Side-chain changes in a nanobody against nicotine blue oxidoreductase

A surface that mixes charged side chains with small nonpolar patches poses a chemical problem: a binder must cover the patches without stripping water from charges it cannot pair. The site considered here, on nicotine blue oxidoreductase, was of this kind, with arginines and acidic residues scattered among alanines and an isoleucine across helices, loops and a strand. All structures and effects on binding were computed, not measured, and may be mistaken.

Target sequence: MKTNARCAGLVLAAGAGRRMGRPKALVRGPDGVSWVVRTARLLAEAGCSPVVVVLGAAADQVRAELSNEPVEVVEARDWTEGMSASLRAGLSALRTTSASDVTGPEAVVVVPVDVPGLTPAVVRRVADRAAGQGLVRATYQGAPGHPVVIGREHWDGVIASARGDEGARGYLREHRAELVECADLADGADVDRVEELPPGHG

Starting nanobody sequence: QLQLVESGGGLVQAGGSMRLSCAASGSISTDYEGWHRQAPGKQRELVAAIYGETTYYDDSVKGRFTISRDNTKNTVYLQMNSLKVEDTAVYYCARLVVTGVAESYWGQGTQVTVSS

Predicted starting complex, target first:
């Protein structure tokens, strides 16, 4: 009786933000809301449940930002090994907490904190295209970006194969993830440096 | 606390075979076990991994290396066949434990040297 994908959300918030000079999870928008909180709320607004946030650099400060949010957290102590460590930690935690729930999520929507232009509409579009089992990657005028949707049947393969700073890129390429154009719904640009910050962000 | 000890490394001629072992002390359940290697002057790279019933192999070792697990001995193996000089590296085993905190445990490494 499952006709629509039920998606978890996974926020990648572990990085130190070397080129930004501080953890990007702690950057704030014009409304005073941190990027980690904004991203978690974005996923929840789009209907993702549960929302899991992967902590790393400045974990205590980021955890404090999330104290009033209905999220689950996992701290990746090995976050310095790259994106793969964060992704593996988050997927493993989700896999474990979902193991006994037959109505649990059929896919996960993965979003890093450094794409402040994302909207709930993008998340809904890519989740809908995944159909519970698929692999989807958002594109913006043809350029690959985020979110990425990973159907549950792919979680173990991504966990086993993720490496370095590539995260899931190799897996998505090998398994020919569907590209879904989203430039009409959002600005998909990631922000890595202070000079790239949108107005009012800091 | 989990401690990992690699064994089985050494010197082998190109074309030969070698089996690495990674024994874990402790009774902590693990979801992910992997082998990495680091050649001189290079970054550590993933070679093979097991998660549940799923295995992964780097393209450079597919068909030559096999990862396996013996849960009764809490040991993970890497069988390396048709070894090449470029397989020369320090090999490390790793395990991931997730209990609300995700923590990787690493062995001390074992040297594998493949001579031509």
């Amino acid at each position: 009786m499952k006709t629509n994908a039920r998606c978890a959300g996974l926020v990648l918030a572990a990085g130190a933000g070397r080129r930004m000079g501080r953890p990007k999870a702690l950057v704030r928008g014009p409304d005073g809301v941190s990027w980690v909180v904004r991203t978690a709320r974005l996923l929840a607004e789009a209907g993702c449940s549960p929302v899991v946030v992967v902590l790393g650099a400045a974990a205590d400060q980021v955890r404090a930002e999330l104290s009033n949010e209905p999220v689950e957290v996992v701290e990746a102590r090995d976050w310095t090994e790259g994106m793969s460590a964060s992704l593996r930690a988050g997927l493993s935690a989700l896999r474990t907490t979902s193991a006994s729930d037959v109505t649990g999520p059929e896919a996960v929507v993965v979003v890093p904190v450094d794409v402040p232009g994302l909207t709930p509409a993008v998340v809904r579009r890519v989740a809908d295209r995944a159909a519970g089992q698929g692999l989807v990657r958002a594109t913006y005028q043809g350029a690959p970006g985020h979110p990425v949707v990973i159907g549950r049947e792919h979680w173990d393969g991504v966990i086993a194969s993720a490496r370095g700073d590539e995260g899931a890129r190799g897996y998505l390429r090998e398994h020919r993830a569907e590209l879904v154009e989203c430039a009409d719904l959002a600005d998909g640009a990631d922000v890595d440096r202070v000079e790239e910050l949108p107005p009012g962000h800091g | 606390q989990l401690q990992l000890v690699e064994s089985g490394g050494g010197l082998v001629q190109a074309g030969g075979s070698m089996r690495l072992s990674c024994a874990a002390s402790g009774s902590i359940s693990t979801d992910y076990e992997g082998w990495h290697r680091q050649a001189p002057g290079k970054q550590r790279e993933l070679v093979a991994a097991i998660y549940g019933e799923t295995t992964y192999y780097d393209d450079s070792v597919k068909g030559r290396f096999t990862i396996s697990r013996d849960n009764t001995k809490n040991t993970v193996y890497l069988q390396m066949n048709s070894l090449k000089v470029e397989d020369t590296a320090v090999y490390y085993c790793a395990r991931l434990v997730v209990t609300g905190v995700a923590e990787s445990y690493w062995g001390q490494g074992t040297q594998v040297t493949v001579s031509s």

Residues were numbered sequentially along each chain, without an antibody numbering scheme. Of the nanobody's binding loops, CDR1 and CDR2 lay mainly against the target's helices, while CDR3 reached from a helix to the strand and loop spanning target E75 to D78. Each mutant was made from, and compared with, the best design so far, called the parent.

The first mutant carried G52N in CDR2, where the glycine had no steady contact with the target. It was predicted to bind more tightly and became the parent. The asparagine only grazed target R95 and D156. A neutral amide may have suited this oppositely charged pair, although such light contact explained little.

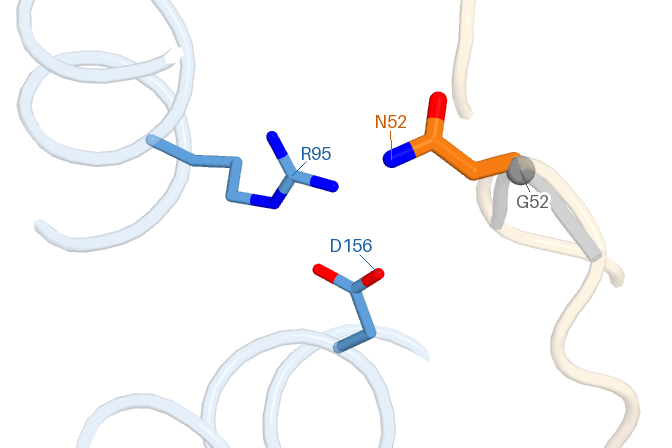
G52N beside target R95 and D156, with the old side chain in gray, the new one in orange and target residues in blue. The close-ups each come from a single predicted structure, whose polar contacts are dashed; the discussion ignores those that don't recur across predictions.

In CDR3, E103D shortened a glutamate that formed a salt bridge with target R77. The change was predicted to be severely damaging, and no reliable binding arrangement emerged. Because aspartate kept the charge but was one methylene shorter, the salt bridge probably depended on reach.

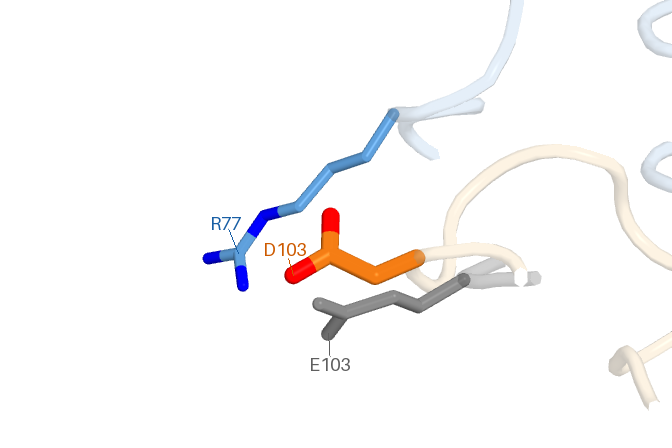
E103D laid onto the parent's pose, with target R77.

E53S removed a negative charge from a CDR2 position that made no lasting contact with the target. Predicted binding was about the same, and the parent was kept. The serine found no partner either, suggesting that this side chain contributed little to the interface.

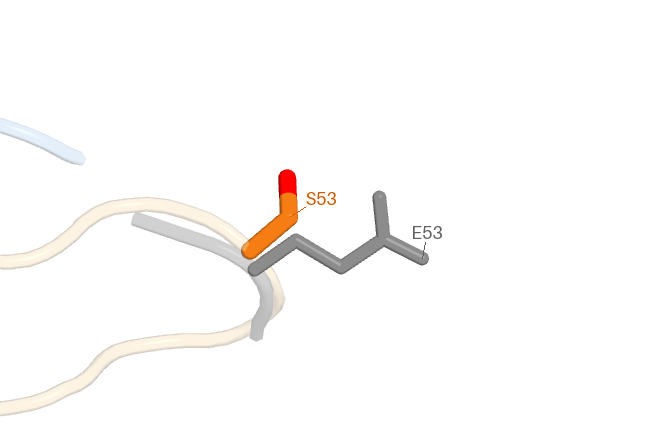
E53S, with no target residue near enough to be drawn.

Y51D replaced a CDR2 tyrosine that rested against target R95, D156, I159 and A160. This mutant was predicted to bind far more weakly and could not be placed with confidence. Aspartate offered no broad face to cover the helices, and its charge may also have been repelled by target D156.

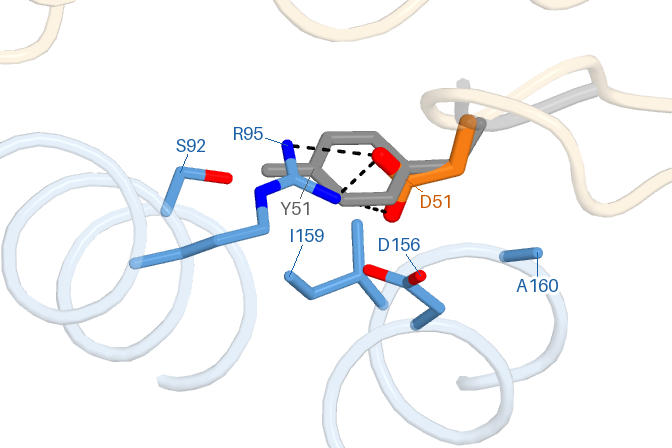
Y51D among target S92, R95, D156, I159 and A160.

The CDR1 change Y32Q exchanged another tyrosine, which lay against target R88 and I159, for a flexible amide. Much worse binding was predicted, with no well-defined complex. An aromatic ring can cover both an arginine and a branched hydrocarbon, a role that glutamine probably could not fill.

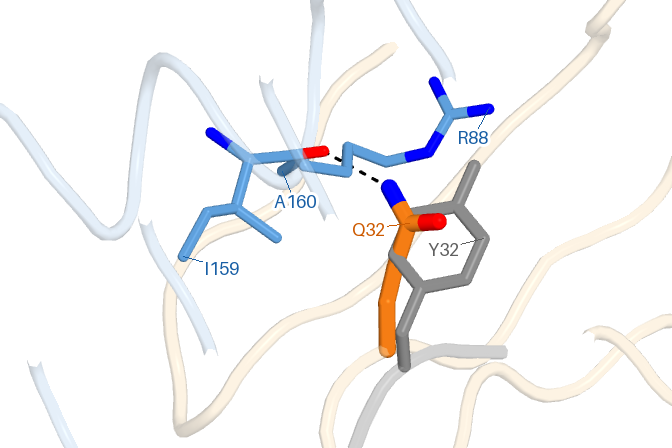
Y32Q with target R88, I159 and A160.

Y32F/Y56L removed the hydroxyl from that same ring and put leucine in place of CDR2 Y56, which touched target A160 and S161 and hydrogen-bonded to target R163. Together the changes were predicted to be highly damaging. The nanobody's placement became uncertain. Leucine could not supply the side-chain hydrogen bond, but the hydroxyl at binder position 32 might also have mattered, and the two effects could not be separated.

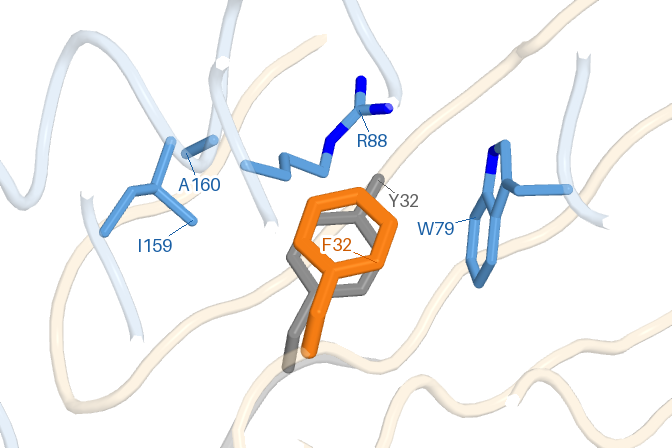
Y32F with target W79, R88, I159 and A160.

Y51N put a small, neutral amide where the tyrosine had spanned target R95, D156, I159 and A160. The mutant was predicted to bind much more weakly, and no dependable contacts could be assigned. Since asparagine added no charge, loss of the ring seemed a better common explanation for this result and Y51D than repulsion alone.

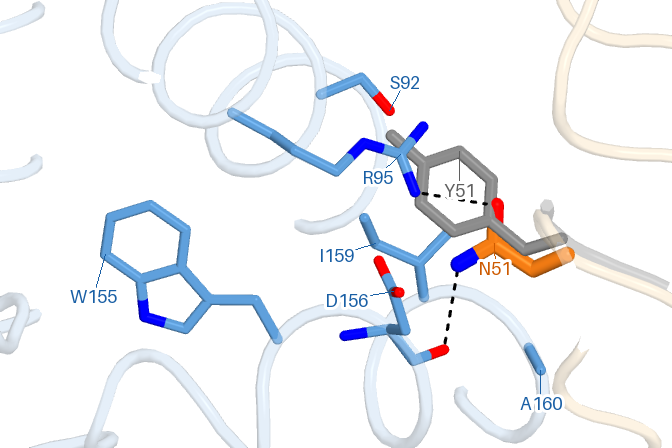
Y51N among target S92, R95, W155, D156, I159 and A160.

Y51H/L96K placed a smaller, more polar ring on the same helical patch and introduced lysine where CDR3 L96 leaned on target R88. The pair was predicted to bind far worse. No convincing complex was obtained. Histidine may have covered too little surface, or lysine may have been repelled by the arginine, but neither change was tested alone.

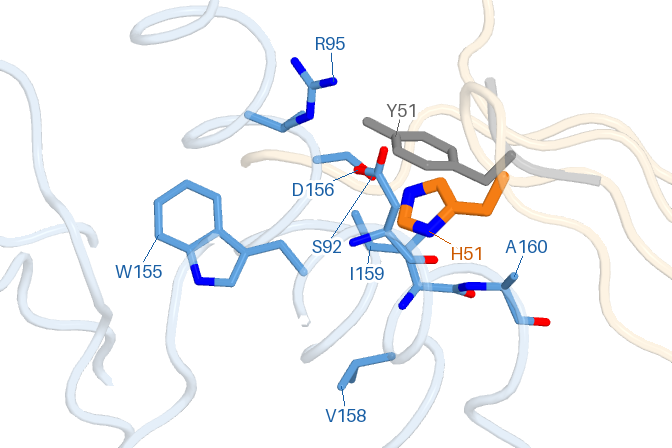
Y51H laid onto the parent's pose, near target residues including R95, D156, I159 and A160.

S104E altered a CDR3 serine that touched target D78 and hydrogen-bonded to it. It was predicted to be very damaging, leaving the binding geometry unresolved. A hydroxyl can donate a hydrogen bond to aspartate, whereas glutamate probably brought two negative charges together.

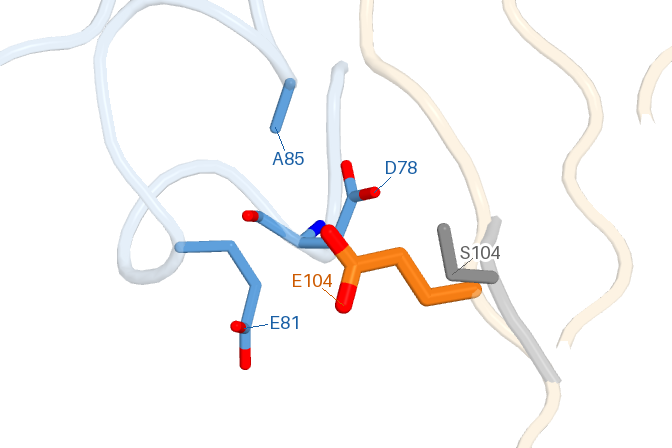
S104E laid onto the parent's pose, with target D78, E81 and A85.

E33M/T54A changed a CDR1 glutamate with no steady target contact and a CDR2 threonine that sat against target D156. This mutant was predicted to bind far more tightly, and both changes joined G52N in the new parent. M33 made no steady contact either, and A54 still touched target D156. Binder N52 now pressed against that aspartate and Y56 against target R163, while Y51 lost contact with target A160 and S104 its close fit against target D78. Removing negative charge near an acidic residue, or trimming the threonine, may have let the loops settle better. The contacts did not reveal which change was responsible.

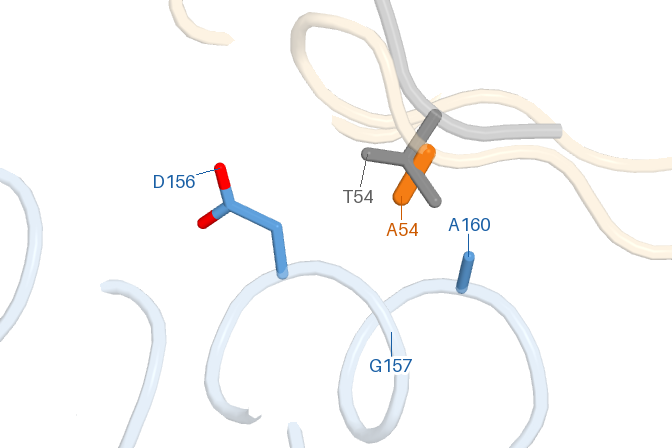
T54A with target D156, G157 and A160.

Y56W/A102Q enlarged two binder residues. Y56 had contacted target A160, S161 and R163, hydrogen-bonding to the arginine, while A102 in CDR3 had touched target A89 and paired its backbone with those of target E75 and R77. The mutant was predicted to bind much worse and had no trustworthy placement. Either side chain may have crowded a close fit, and tryptophan also lacked the tyrosine hydroxyl.

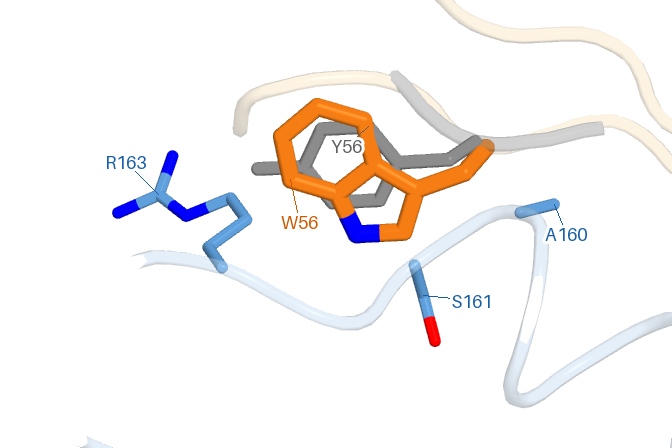
Y56W laid onto the parent's pose, with target A160, S161 and R163.

Y51N was then made in the parent carrying M33 and A54, where the tyrosine touched target R95, D156 and I159. It was predicted to bind more weakly, though the loss was smaller than before. The asparagine hydrogen-bonded to target R95 and D156, including the latter's backbone, and touched target I159 and A160. Binder T30 also gained a backbone hydrogen bond to target R95. These bonds apparently did not repay the loss of the ring, perhaps because polar groups must give up bonds to water to form them.

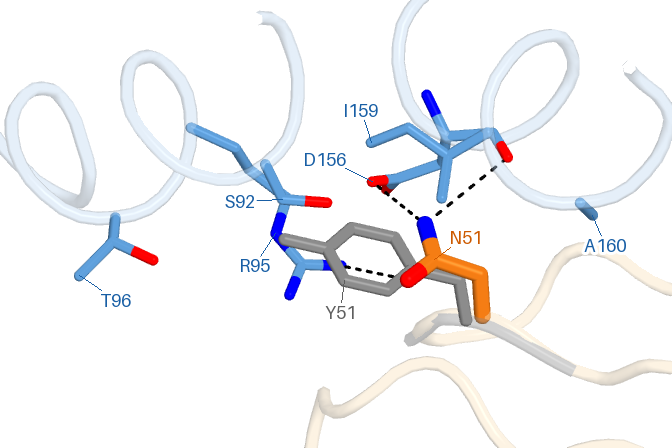
Y51N among target S92, R95, T96, D156, I159 and A160.

G100P replaced a CDR3 glycine whose backbone hydrogen-bonded to that of target E75. The change was predicted to be strongly damaging, and the complex could not be modelled reliably. Proline lacks an amide hydrogen and restricts backbone angles, either of which could have disrupted pairing with the target's strand.

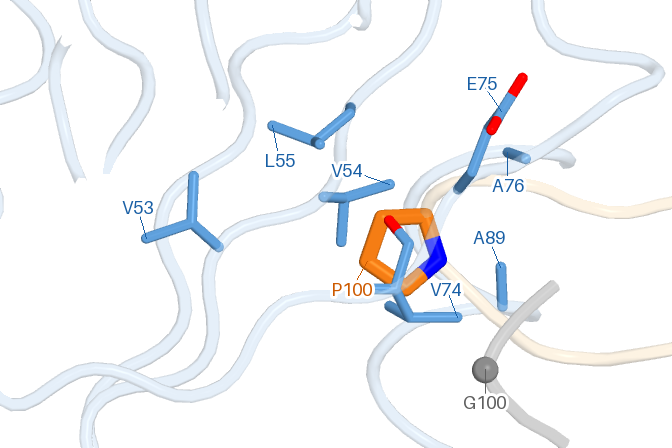
G100P laid onto the parent's pose, near target residues including V74, E75, A76 and A89.

A54S/G100R put arginine at that same strand-pairing position and added a hydroxyl to the alanine beside target D156. The changes were predicted to be tolerated, with binding about equal to the parent's, and were not carried forward. S54 still touched target D156, and R100 kept the backbone bond to target E75. Binder position 100 therefore seemed to need a suitable backbone more than a small residue.

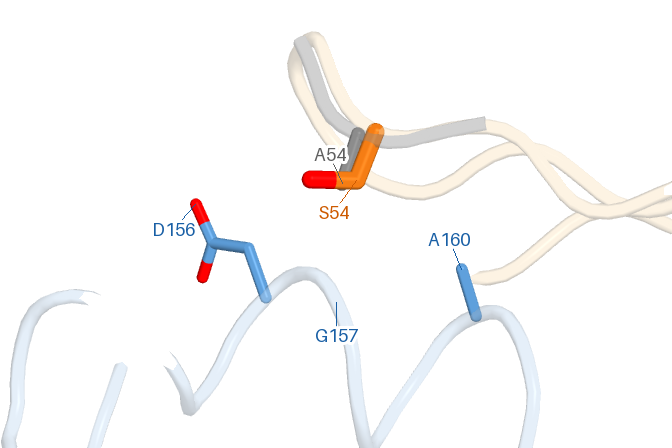
A54S with target D156, G157 and A160.

N52K gave a positive charge to the position where asparagine now touched target D156 and hydrogen-bonded to it. The mutant was predicted to bind about as well as the parent, which was retained. Lysine lay against target R95 and D156 without the hydrogen bond. Attraction to the aspartate may have been offset by the like charge of the nearby arginine.

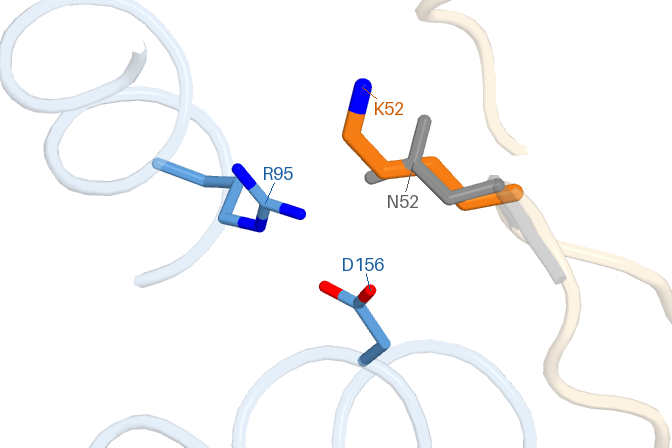
N52K with target R95 and D156.

Y32G removed the whole CDR1 side chain that covered target R88, I159 and A160 in this parent. Far weaker binding was predicted, with no settled position for the nanobody. As with glutamine, the likely cause was lost aromatic contact, and glycine may also have loosened the loop.

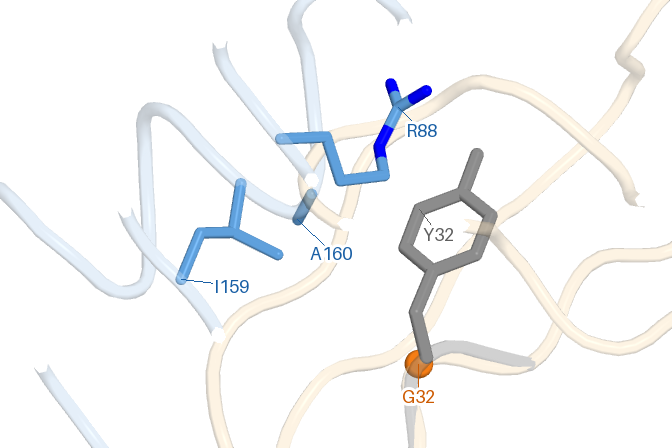
Y32G laid onto the parent's pose, with target R88, I159 and A160.

The best design in the series was E33M/G52N/T54A, which was predicted to bind far more tightly than the starting nanobody and had a confidently modelled interface.

Its sequence: QLQLVESGGGLVQAGGSMRLSCAASGSISTDYMGWHRQAPGKQRELVAAIYNEATYYDDSVKGRFTISRDNTKNTVYLQMNSLKVEDTAVYYCARLVVTGVAESYWGQGTQVTVSS

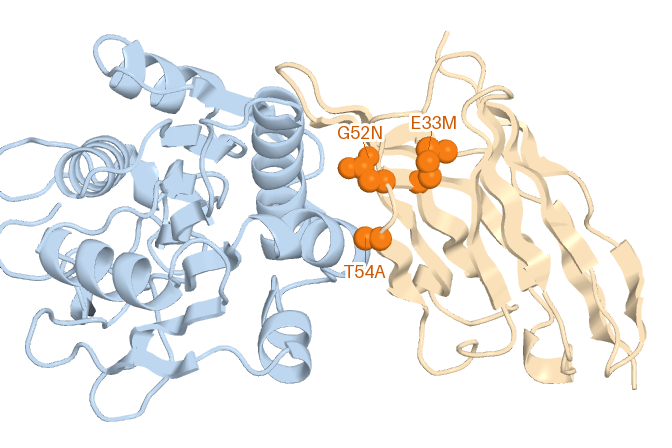
The whole final complex, with the target in pale blue, the binder in pale orange and side chains that differ from the start as orange spheres.

Against this target, the predictions favored tyrosines at binder positions 32 and 51, covering target I159 and the arginines R88 and R95. They also supported keeping binder Y56 by target R163, L96 by target R88 and a small A102 by target A89, although these were changed only in pairs. In CDR3 they favored a backbone able to pair with target E75 and R77, the full reach of glutamate at 103, and a small hydrogen-bond donor at 104. Asparagine or lysine suited binder position 52, and M33 with A54 was favored as a combination, while serine at 53, or serine at 54 with arginine at 100, made little difference. The predictions argued against trading the aromatic rings for smaller residues, putting proline in the pairing segment, shortening the side chain that reached target R77, or placing an acid against target D78.